# Nanobody Recognition of a RusA-like Resolvase

The target is a RusA-like resolvase.

Target sequence, numbered sequentially from its first residue: MEHLLTVPMPRPPMSANDQRRMHWAAQAKAKKQVGEAVTKLARQAGLSDLGPSVVSVTWYAPDKRRRDTDSLGPFLKAALDGLVQAGVWPDDHSDYVVETRMAINKLQVRNPRIEIKVIETDARSELA

Starting nanobody, numbered the same way along the chain shown: EVQLVESGGGLVQAGGSLRLSCVASGITIKDAGLAWYRQPPGNERDWVATITEFFSDEADSVKGRFTVSRDNAKNTLYLQMNSLEPEDTATYYCWDYFRKIWGQGTLVTVSS

Folding the sequences together gives this model.
């Protein structure tokens, strides 16, 4: 099962390039803002009590500047906290969030946004 | 049914100001992710500004000149455009991120 949340943020408020220069309080505020936005989106989408999942974050960037994809790390962490707060899983440790993916797409610079895909792994399809 | 209706466009001289409105129906804008886009003549739509309950931002090309805001009581999104330049000439659209619905647009023409 695949679920898509579109976060209406044209850029993460705590990209790795900016976050290393930010004051501690500003970093905490940005993480809280992302977490609360994602919690609201997940609740509006009716996401709760999912099984083990892959979480993929794609930033559709507003320009073609070169960026490290791991600059999305702080955003991803805040987004996972928001999904847990919404009740998607009891916790975001590896039993529930089995894989995370980060990508920056520079081919849609006129339509910047951040998409979060939650891809539920069916335990029946993982025969062990 | 979600519907977005833009208004406030027109002809304005360079250096002038306009305020665009986007009236929403079928949704409560407090709970929506809404944006302004613009389409210059002969070009694709470009992102201008976004506002949600938690966040607002404007494109670098308009930052300091354009301000996005909202009035929840009127269910209306605004774009205040100051220090207008001829390159700001475009049809301006309201966008709903969740329902992927555009308004019909309002034309802004900035003359020298």
């Amino acid at each position: 099962m695949e679920h898509l949340l579109t976060v209406p943020m044209p850029r993460p408020p705590m990209s790795a390039n900016d976050q290393r220069r930010m004051h501690w309080a500003a970093q905490a505020k940005a993480k809280k803002q992302v977490g609360e936005a994602v919690t609201k989106l997940a609740r509006q989408a009716g996401l709760s009590d999912l099984g083990p999942s892959v979480v993929s974050v794609t930033w559709y960037a507003p320009d073609k500047r070169r960026r490290d994809t791991d600059s999305l790390g702080p955003f991803l962490k805040a987004a996972l906290d928001g999904l847990v707060q919404a009740g998607v899983w009891p916790d975001d440790h590896s039993d529930y969030v089995v894989e995370t993916r980060m990508a920056i797409n520079k081919l849609q610079v006129r339509n910047p946004r951040i998409e979060i895909k939650v891809i539920e792994t069916d335990a029946r399809s993982e025969l062990a | 049914e979600v519907q977005l209706v833009e208004s406030g466009g027109g002809l304005v001289q360079a250096g002038g100001s306009l305020r665009l409105s986007c009236v929403a129906s079928g949704i409560t804008i407090k709970d929506a992710g809404l944006a302004w886009y613009r389409q210059p003549p002969g070009n694709e739509r470009d992102w201008v500004a976004t506002i949600t309950e938690f966040f607002s931002d404007e494109a670098d090309s308009v930052k300091g000149r354009f301000t996005v805001s909202r009035d929840n009581a009127k269910n209306t999104l605004y774009l205040q455009m100051n220090s207008l330049e001829p390159e700001d000439t475009a049809t301006y659209y309201c966008w709903d991120y969740f329902r992927k619905i555009w308004g019909q647009g309002t034309l802004v023409t900035v003359s020298s």

Every structure and every binding effect described here is computed; none has been measured.

## Thr52→Gln with Phe54→Ile

Applied together to the starting nanobody, which is the first lead, Thr52→Gln and Phe54→Ile are predicted to be neutral for binding the target. Both residues sit in CDR2. In the lead, Thr52 rests on the target's Pro8, while Phe54 covers Glu36, Ala37 and Lys40 on a helix. In the mutant, Gln52 only grazes Pro8, Met9 and Ala37, and Ile54 shifts to Lys29 and Gln33. The binder's Glu53 also loses its salt bridge with Lys40 and comes near Glu36, a like charge. Ile54 remains nonpolar, which may help to offset these losses, but the pair cannot be separated. The lead is unchanged.

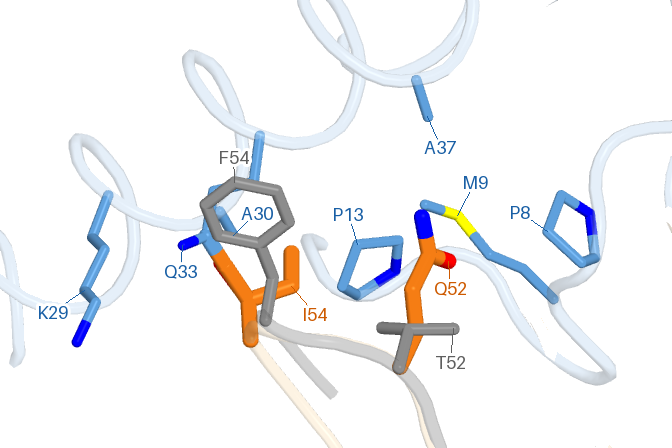
Thr52→Gln and Phe54→Ile near target residues Pro8, Gln33 and Ala37, with the old side chains in gray, the new ones in orange and the target in blue; the old binder is laid onto the new pose. Each close-up shows one of several predicted models, with close polar atoms joined by dashes; the text follows the consensus of the predictions, so the two can differ.

## Thr52→Val

Affinity after Thr52→Val is predicted to stand level with that of the current lead. Val52 keeps the contact with the target's Pro8 that Thr52 makes, and its nonpolar side chain suits a proline surface. Around it, the model rearranges. The binder's Asp31 and Glu53 both lose their salt bridges with Lys40, though the backbone of Asp31 gains a hydrogen bond to that lysine. Phe54 gives up Glu36, and Phe55 gains Pro13. The retained Pro8 contact is consistent with the even result, but does not by itself account for it. The lead keeps Thr52.

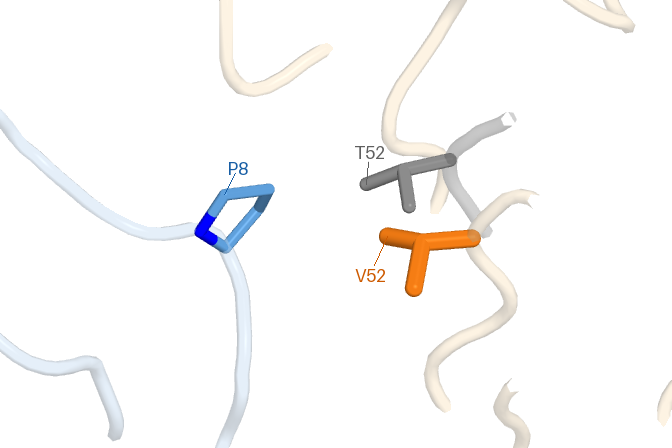
Thr52→Val beside the target's Pro8.

## Phe98→Trp

With the current lead as the baseline, Phe98→Trp is predicted to keep affinity for the target where it was. Position 98 lies in CDR3, where Phe98 rests against the target's Leu41. Trp98 turns instead to Gln44, and the binder's Asp31 loses its salt bridge with Lys40. Tryptophan is larger than phenylalanine but still aromatic, so one broad contact may simply be traded for another. The substitution is not carried forward.

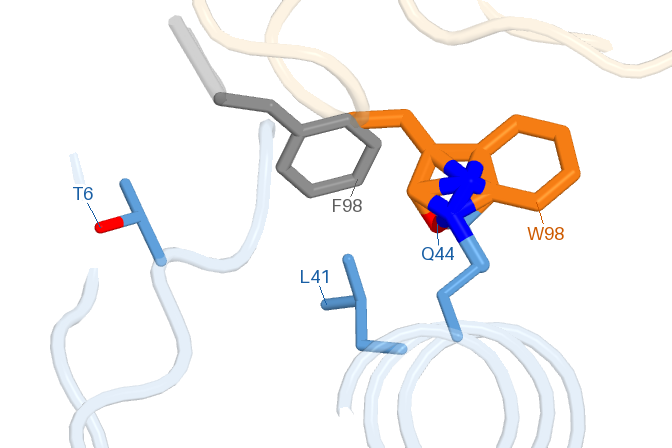
Phe98→Trp near target residues Thr6, Leu41 and Gln44.

## Asp57→Gly

Asp57→Gly is predicted to be binding-neutral. In the lead, Asp57, in CDR2, touches the target's Pro10 and forms a salt bridge with Arg11. Gly57 has no side chain to do either, and the model shows no lasting contact from it. Losing a charge pair might be expected to cost affinity, yet no cost is predicted. One possible reason is that the binder's Asp60, which also pairs with Arg11 in the lead, still supplies a negative charge there. Asp57 stays in the lead for now.

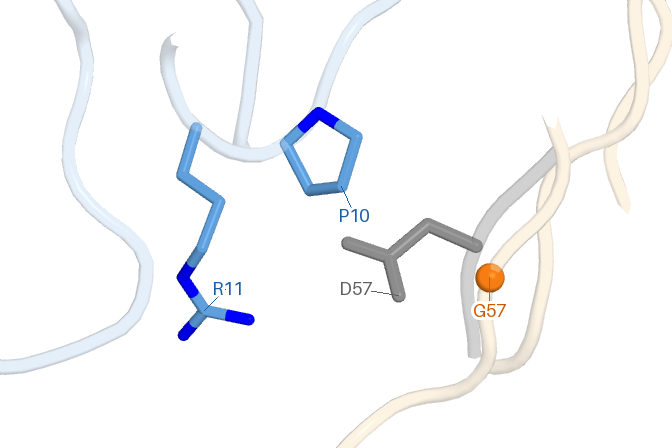
Asp57→Gly beside the target's Pro10 and Arg11.

## Asp31→Ala with Thr50→Pro

The affinity of the mutant carrying both Asp31→Ala and Thr50→Pro probably sinks below that of the current lead. Asp31, in CDR1, forms a salt bridge with the target's Lys40, and Thr50, in CDR2, rests on Pro10. The model does not place either new residue reliably, so their contacts remain unknown. Alanine carries no charge to pair with Lys40, which may contribute to the predicted loss. Proline also restricts the backbone, and the result cannot be divided between the two. Neither substitution is kept.

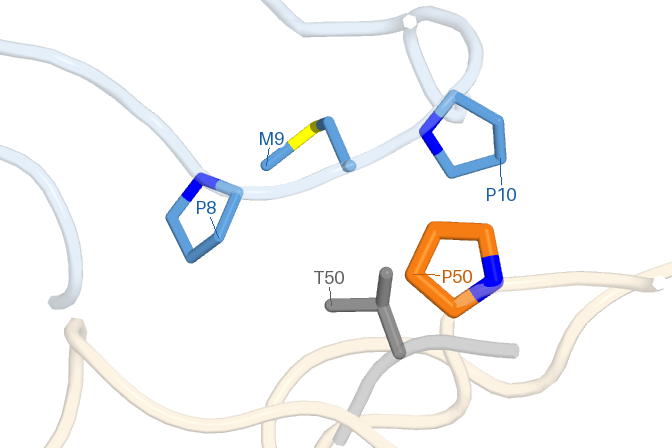
Thr50→Pro, one of this mutant's two substitutions, near target residues Pro8, Met9 and Pro10.

## Phe98→Leu

In comparison to the current lead, the binder carrying Phe98→Leu is predicted to show a gain in affinity for the target. Phe98 rests on the target's Leu41, whereas Leu98 settles against Gln44, on a helix. Leucine is smaller and not aromatic, but it is still nonpolar, and it may fit this spot with less bulk. The contact with Gln44 alone is not a sufficient explanation, since Trp98 reaches the same residue without a predicted gain. Leu98 is carried forward, and the mutant becomes the current lead.

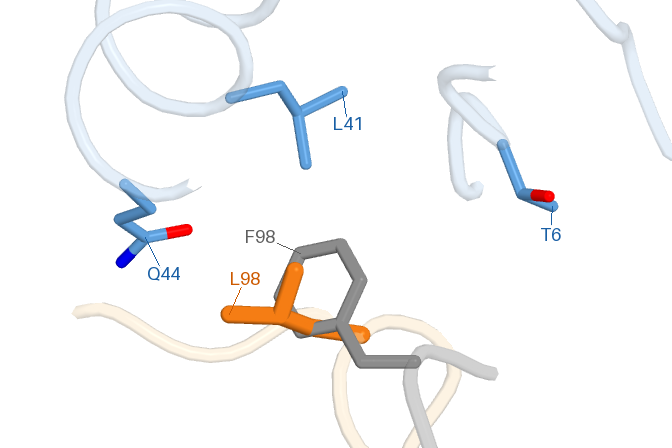
Phe98→Leu near target residues Thr6, Leu41 and Gln44.

## Asp57→Ser with Tyr97→Trp

Applied together to the current lead, Asp57→Ser and Tyr97→Trp are predicted to be beneficial for binding the target. Ser57 keeps the contact with Pro10 but gives up the salt bridge with Arg11. In CDR3, Tyr97 touches only Pro8, while Trp97 reaches Thr6, Pro8 and Arg113. Elsewhere, Thr50 moves from Pro10 to Pro8, Glu53 adds a side-chain contact with Lys40, and Asp31 gains a backbone hydrogen bond to Gln44. In exchange, Thr52 loses Pro8 and Phe54 loses Gln33. Tryptophan's larger aromatic surface is a plausible source of the gain, but the two changes are not tested apart. Both are carried forward in the new lead.

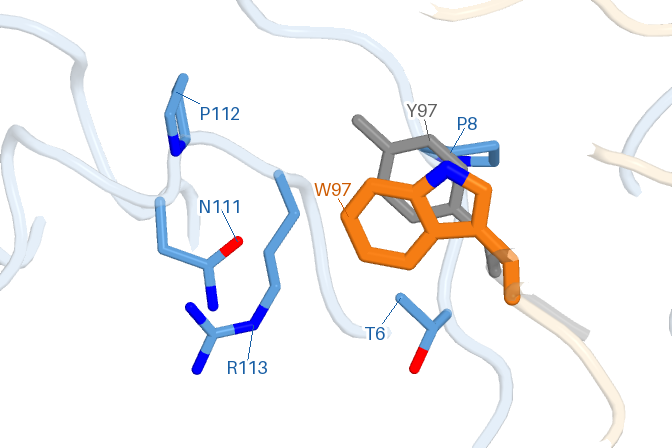
Tyr97→Trp, one of this mutant's two substitutions, among target residues Thr6, Pro8 and Arg113.

## Leu98→Val

Affinity after Leu98→Val is predicted to stand far below that of the current lead. Leu98 rests on the target's Gln44; Val98, which is shorter, scarcely reaches it. The lost reach may contribute, but a single thinned contact seems too little to explain so large a predicted drop. The lead retains Leu98.

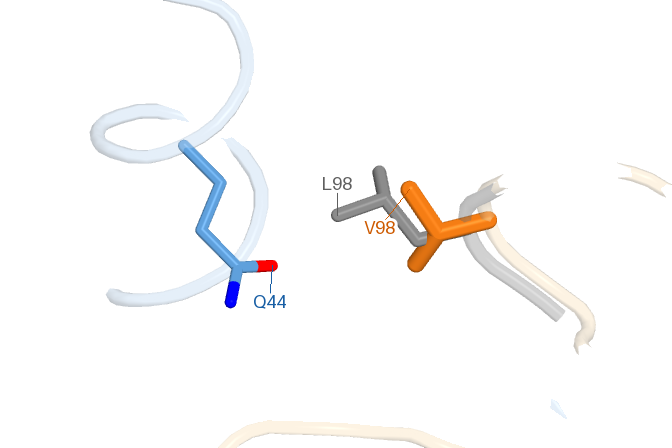
Leu98→Val beside the target's Gln44.

## Thr50→Trp with Glu53→Asp

With the current lead as the baseline, Thr50→Trp and Glu53→Asp together are predicted to lower affinity for the target by a large margin. In the lead, Thr50 lies against Pro8, and Glu53 both touches Lys40 and forms a salt bridge with it. Neither replacement has a dependable position in the model. Trp50 is far bulkier than threonine and may crowd its surroundings; Asp53 keeps the negative charge but on a shorter side chain. The separate contributions are unknown, and both substitutions are dropped.

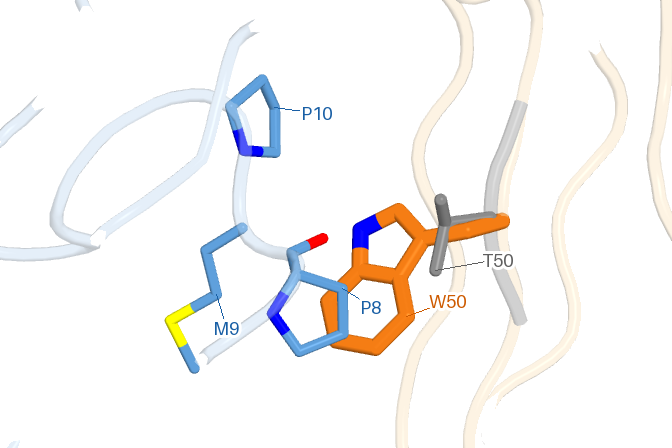
Thr50→Trp, one of this mutant's two substitutions, near target residues Pro8, Met9 and Pro10, with the variant laid onto the earlier design's pose.

## Phe55→Leu

Phe55→Leu is predicted to be a large loss for binding. Phe55, in CDR2, lies against the target's Pro8 and Met9 in the current lead. The model gives no trustworthy placement for Leu55, so its new contacts cannot be described. Leucine is nonpolar too, which suggests that greasiness alone is not enough here; the larger, flat aromatic ring of phenylalanine may be what this proline and methionine surface favors. The lead keeps Phe55.

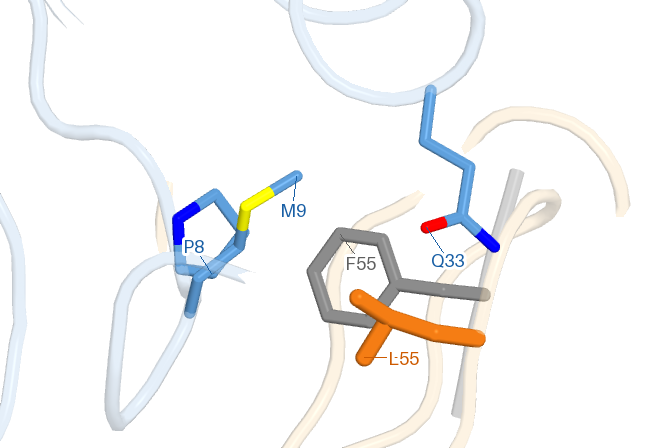
Phe55→Leu near target residues Pro8, Met9 and Gln33.

## Phe54→Tyr

The affinity of the Phe54→Tyr mutant probably sinks far below that of the current lead. Phe54 covers Glu36, Ala37 and Lys40; Tyr54 leaves all three and rests on Gln33. The disturbance spreads: Asp31 loses its salt bridge with Lys40 and its backbone hydrogen bond to Gln44, and Thr50 loses Pro8. Tyrosine differs from phenylalanine only by a hydroxyl group, so the added polarity may be poorly accommodated at this spot. Phe54 remains in the lead.

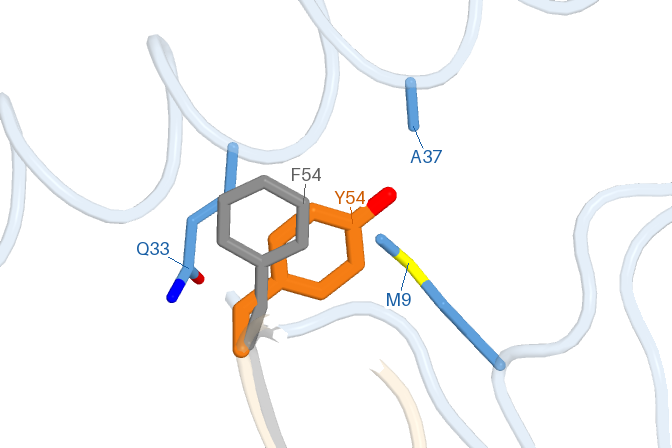
Phe54→Tyr near target residues Met9, Gln33 and Ala37, with the old binder laid onto the new pose.

## Asp31→Tyr

In comparison to the current lead, the binder carrying Asp31→Tyr is predicted to show a large loss of affinity for the target. The side chain of Asp31 forms a salt bridge with Lys40, while its backbone hydrogen-bonds to Lys40 and Gln44. Where Tyr31 settles is uncertain in the model. Tyrosine is bulky and lacks the negative charge that complements Lys40, and either property may contribute. Asp31 is retained.

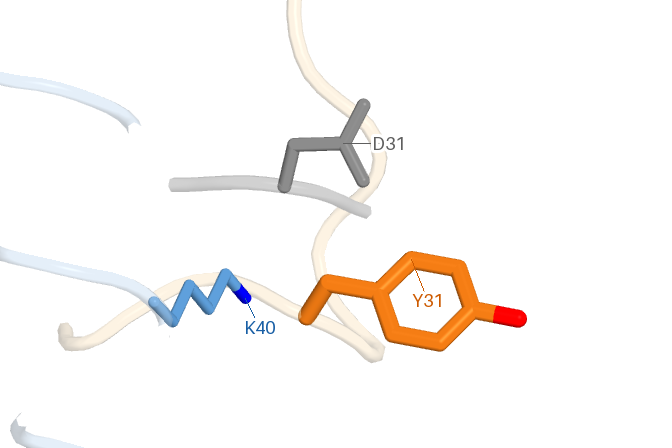
Asp31→Tyr beside the target's Lys40.

## Glu53→Pro with Ser57→Arg

Applied together to the current lead, Glu53→Pro and Ser57→Arg are predicted to be strongly detrimental to binding the target. Glu53 contacts Lys40 and pairs with its charge, and Ser57 touches Pro10. The model settles on no clear position for either new residue. Proline cannot replace the lost negative charge, and Arg57 brings a positive charge to a region that already holds the target's Arg11. Both effects may matter, but their shares cannot be assigned. The lead is unchanged.

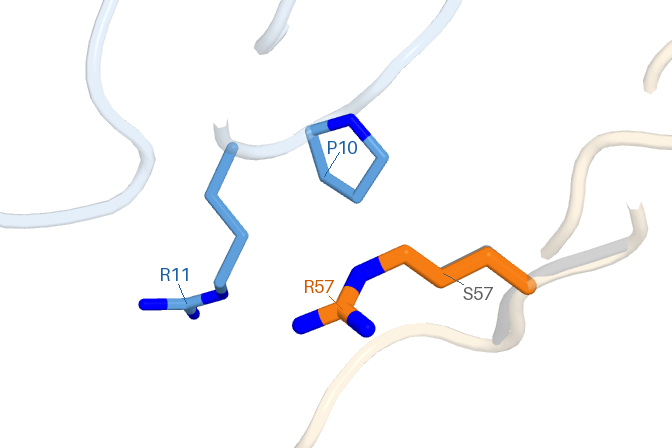
Ser57→Arg, one of this mutant's two substitutions, near the target's Pro10 and Arg11, with the variant laid onto the earlier design's pose.

## Asp31→Met with Phe54→Tyr

Affinity after Asp31→Met and Phe54→Tyr is predicted to stand far below that of the current lead. Methionine removes the charge that Asp31 offers Lys40, and Tyr54 replaces the phenylalanine that covers Glu36, Ala37 and Lys40. Neither new side chain is confidently located. Phe54→Tyr alone already carries a large predicted loss, so it may account for much of this one; what Met31 adds is not isolated. Neither substitution is kept.

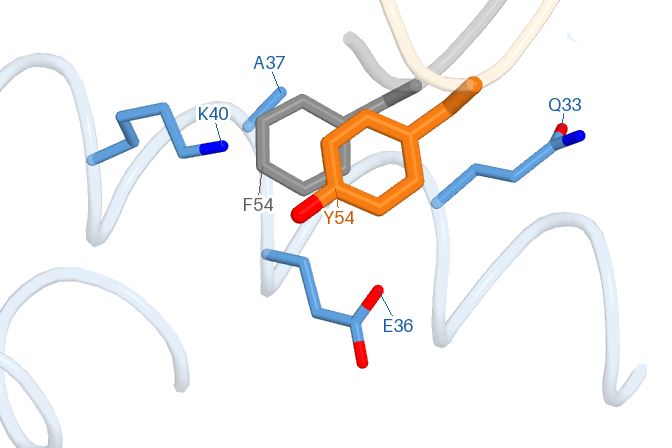
Phe54→Tyr, one of this mutant's two substitutions, near target residues Gln33, Glu36, Ala37 and Lys40.

## Glu53→Lys

With the current lead as the baseline, Glu53→Lys is predicted to lower affinity for the target greatly. Glu53 lies against Lys40 and forms a salt bridge with it. Lys53 has no settled position in the model, but its charge is reversed: a positive side chain now replaces the negative partner of a positive target residue. Repulsion in place of attraction is the likely reason. Glu53 stays in the lead.

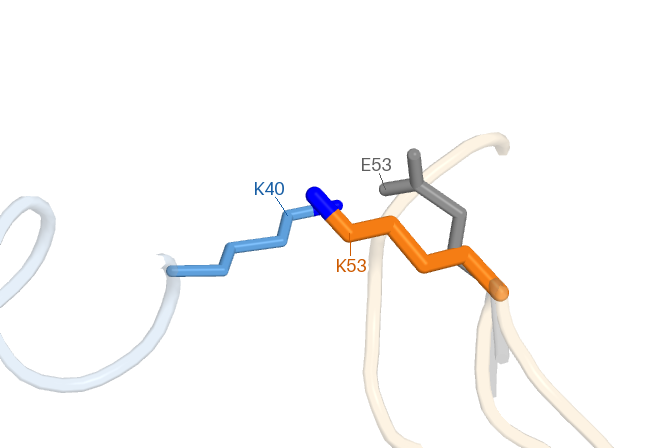
Glu53→Lys beside the target's Lys40, with the variant laid onto the earlier design's pose.

## Gly33→Ala

Gly33→Ala is predicted to be a gain for binding. Gly33, in CDR1, has no lasting contact with the target, and Ala33 does little more than brush Pro8. Meanwhile Asp31 loses its salt bridge with Lys40 and its backbone hydrogen bond to Gln44, and the binder's Glu44 loses a salt bridge with Arg110. The contacts therefore do not explain the gain. Alanine is less flexible than glycine, so a steadier loop is one possibility. Ala33 is carried forward in the new lead.

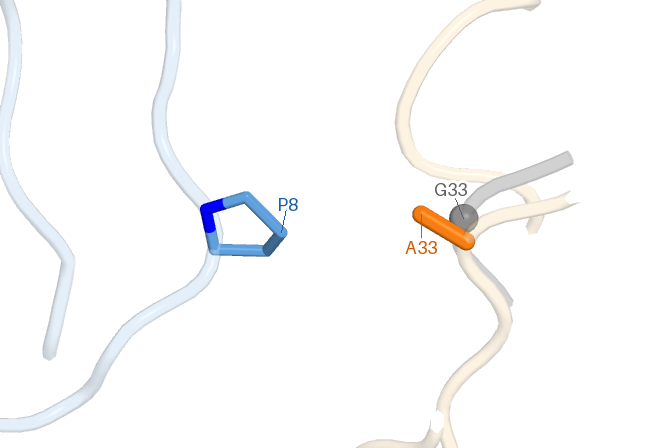
Gly33→Ala beside the target's Pro8.

## Leu98→Thr

The affinity of the Leu98→Thr mutant probably stays level with that of the current lead. Leu98 rests on Gln44, and Thr98 hardly meets it. Val98 shows a similarly thin contact yet carries a large predicted loss, so contact with Gln44 does not separate the two. Threonine's polarity may suit a glutamine neighbor better, though the two are also tested in different leads, without and with Ala33. Leu98 is retained.

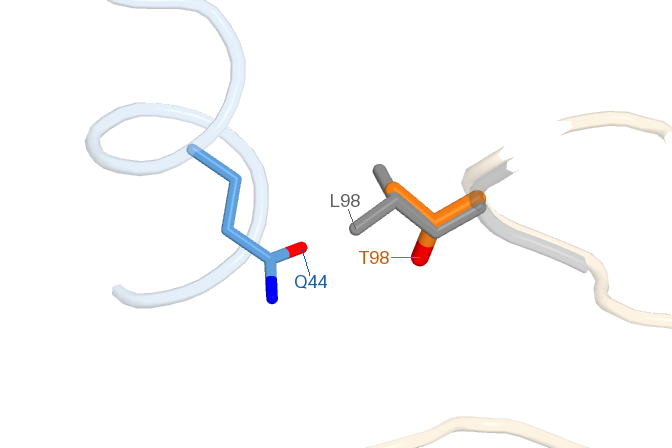
Leu98→Thr beside the target's Gln44.

The overall best design is thus the lead carrying Gly33→Ala, Asp57→Ser, Tyr97→Trp and Phe98→Leu. Its predicted affinity is far above that of the starting nanobody, and its modelled interface is held with moderate confidence.

Final sequence: EVQLVESGGGLVQAGGSLRLSCVASGITIKDAALAWYRQPPGNERDWVATITEFFSSEADSVKGRFTVSRDNAKNTLYLQMNSLEPEDTATYYCWDWLRKIWGQGTLVTVSS

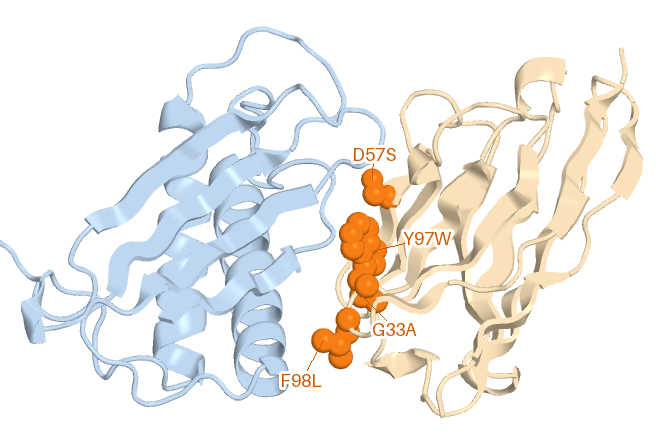
The whole final complex, with the target in pale blue, the binder in pale orange and the side chains that differ from the start shown as orange spheres.

## What this target wants from a binder

The predictions favor aromatic side chains in CDR2 against the target's loop and helix. Phe55, over Pro8, Met9 and Gln33, should stay phenylalanine, since even leucine is predicted to cost heavily. Phe54, over Glu36, Ala37 and Lys40, should stay nonpolar: tyrosine is strongly disfavored, whereas isoleucine is tolerated when paired with Gln52.

Lys40 calls for negative charge. Glu53 is the clearest case, because reversing its charge is strongly disfavored. Asp31 is also best kept, although its salt bridge disappears from the final model without a predicted penalty, so its value may not rest on that bond alone.

In CDR3, a tryptophan at 97 is favored for its reach across Thr6, Pro8 and Arg113, with the caution that it arrives together with Ser57. At 98, leucine is the best choice seen; tryptophan and threonine bring no gain over their respective leads, and valine is to be avoided.

Other positions are more forgiving. Position 52 accepts valine, and position 57 does not need its negative charge, perhaps because Asp60 still pairs with Arg11. Proline or tryptophan at 50 and arginine at 57 appear only in disfavored pairs, so they are best treated with suspicion rather than ruled out. Ala33 is favored for reasons that the contacts leave open.

In the framework, Tyr37 meets Asn111, Asp46 pairs with Arg110, and Trp47 lies against Pro10 and Pro112. These residues are never varied, so keeping them is the cautious course, not a tested lesson.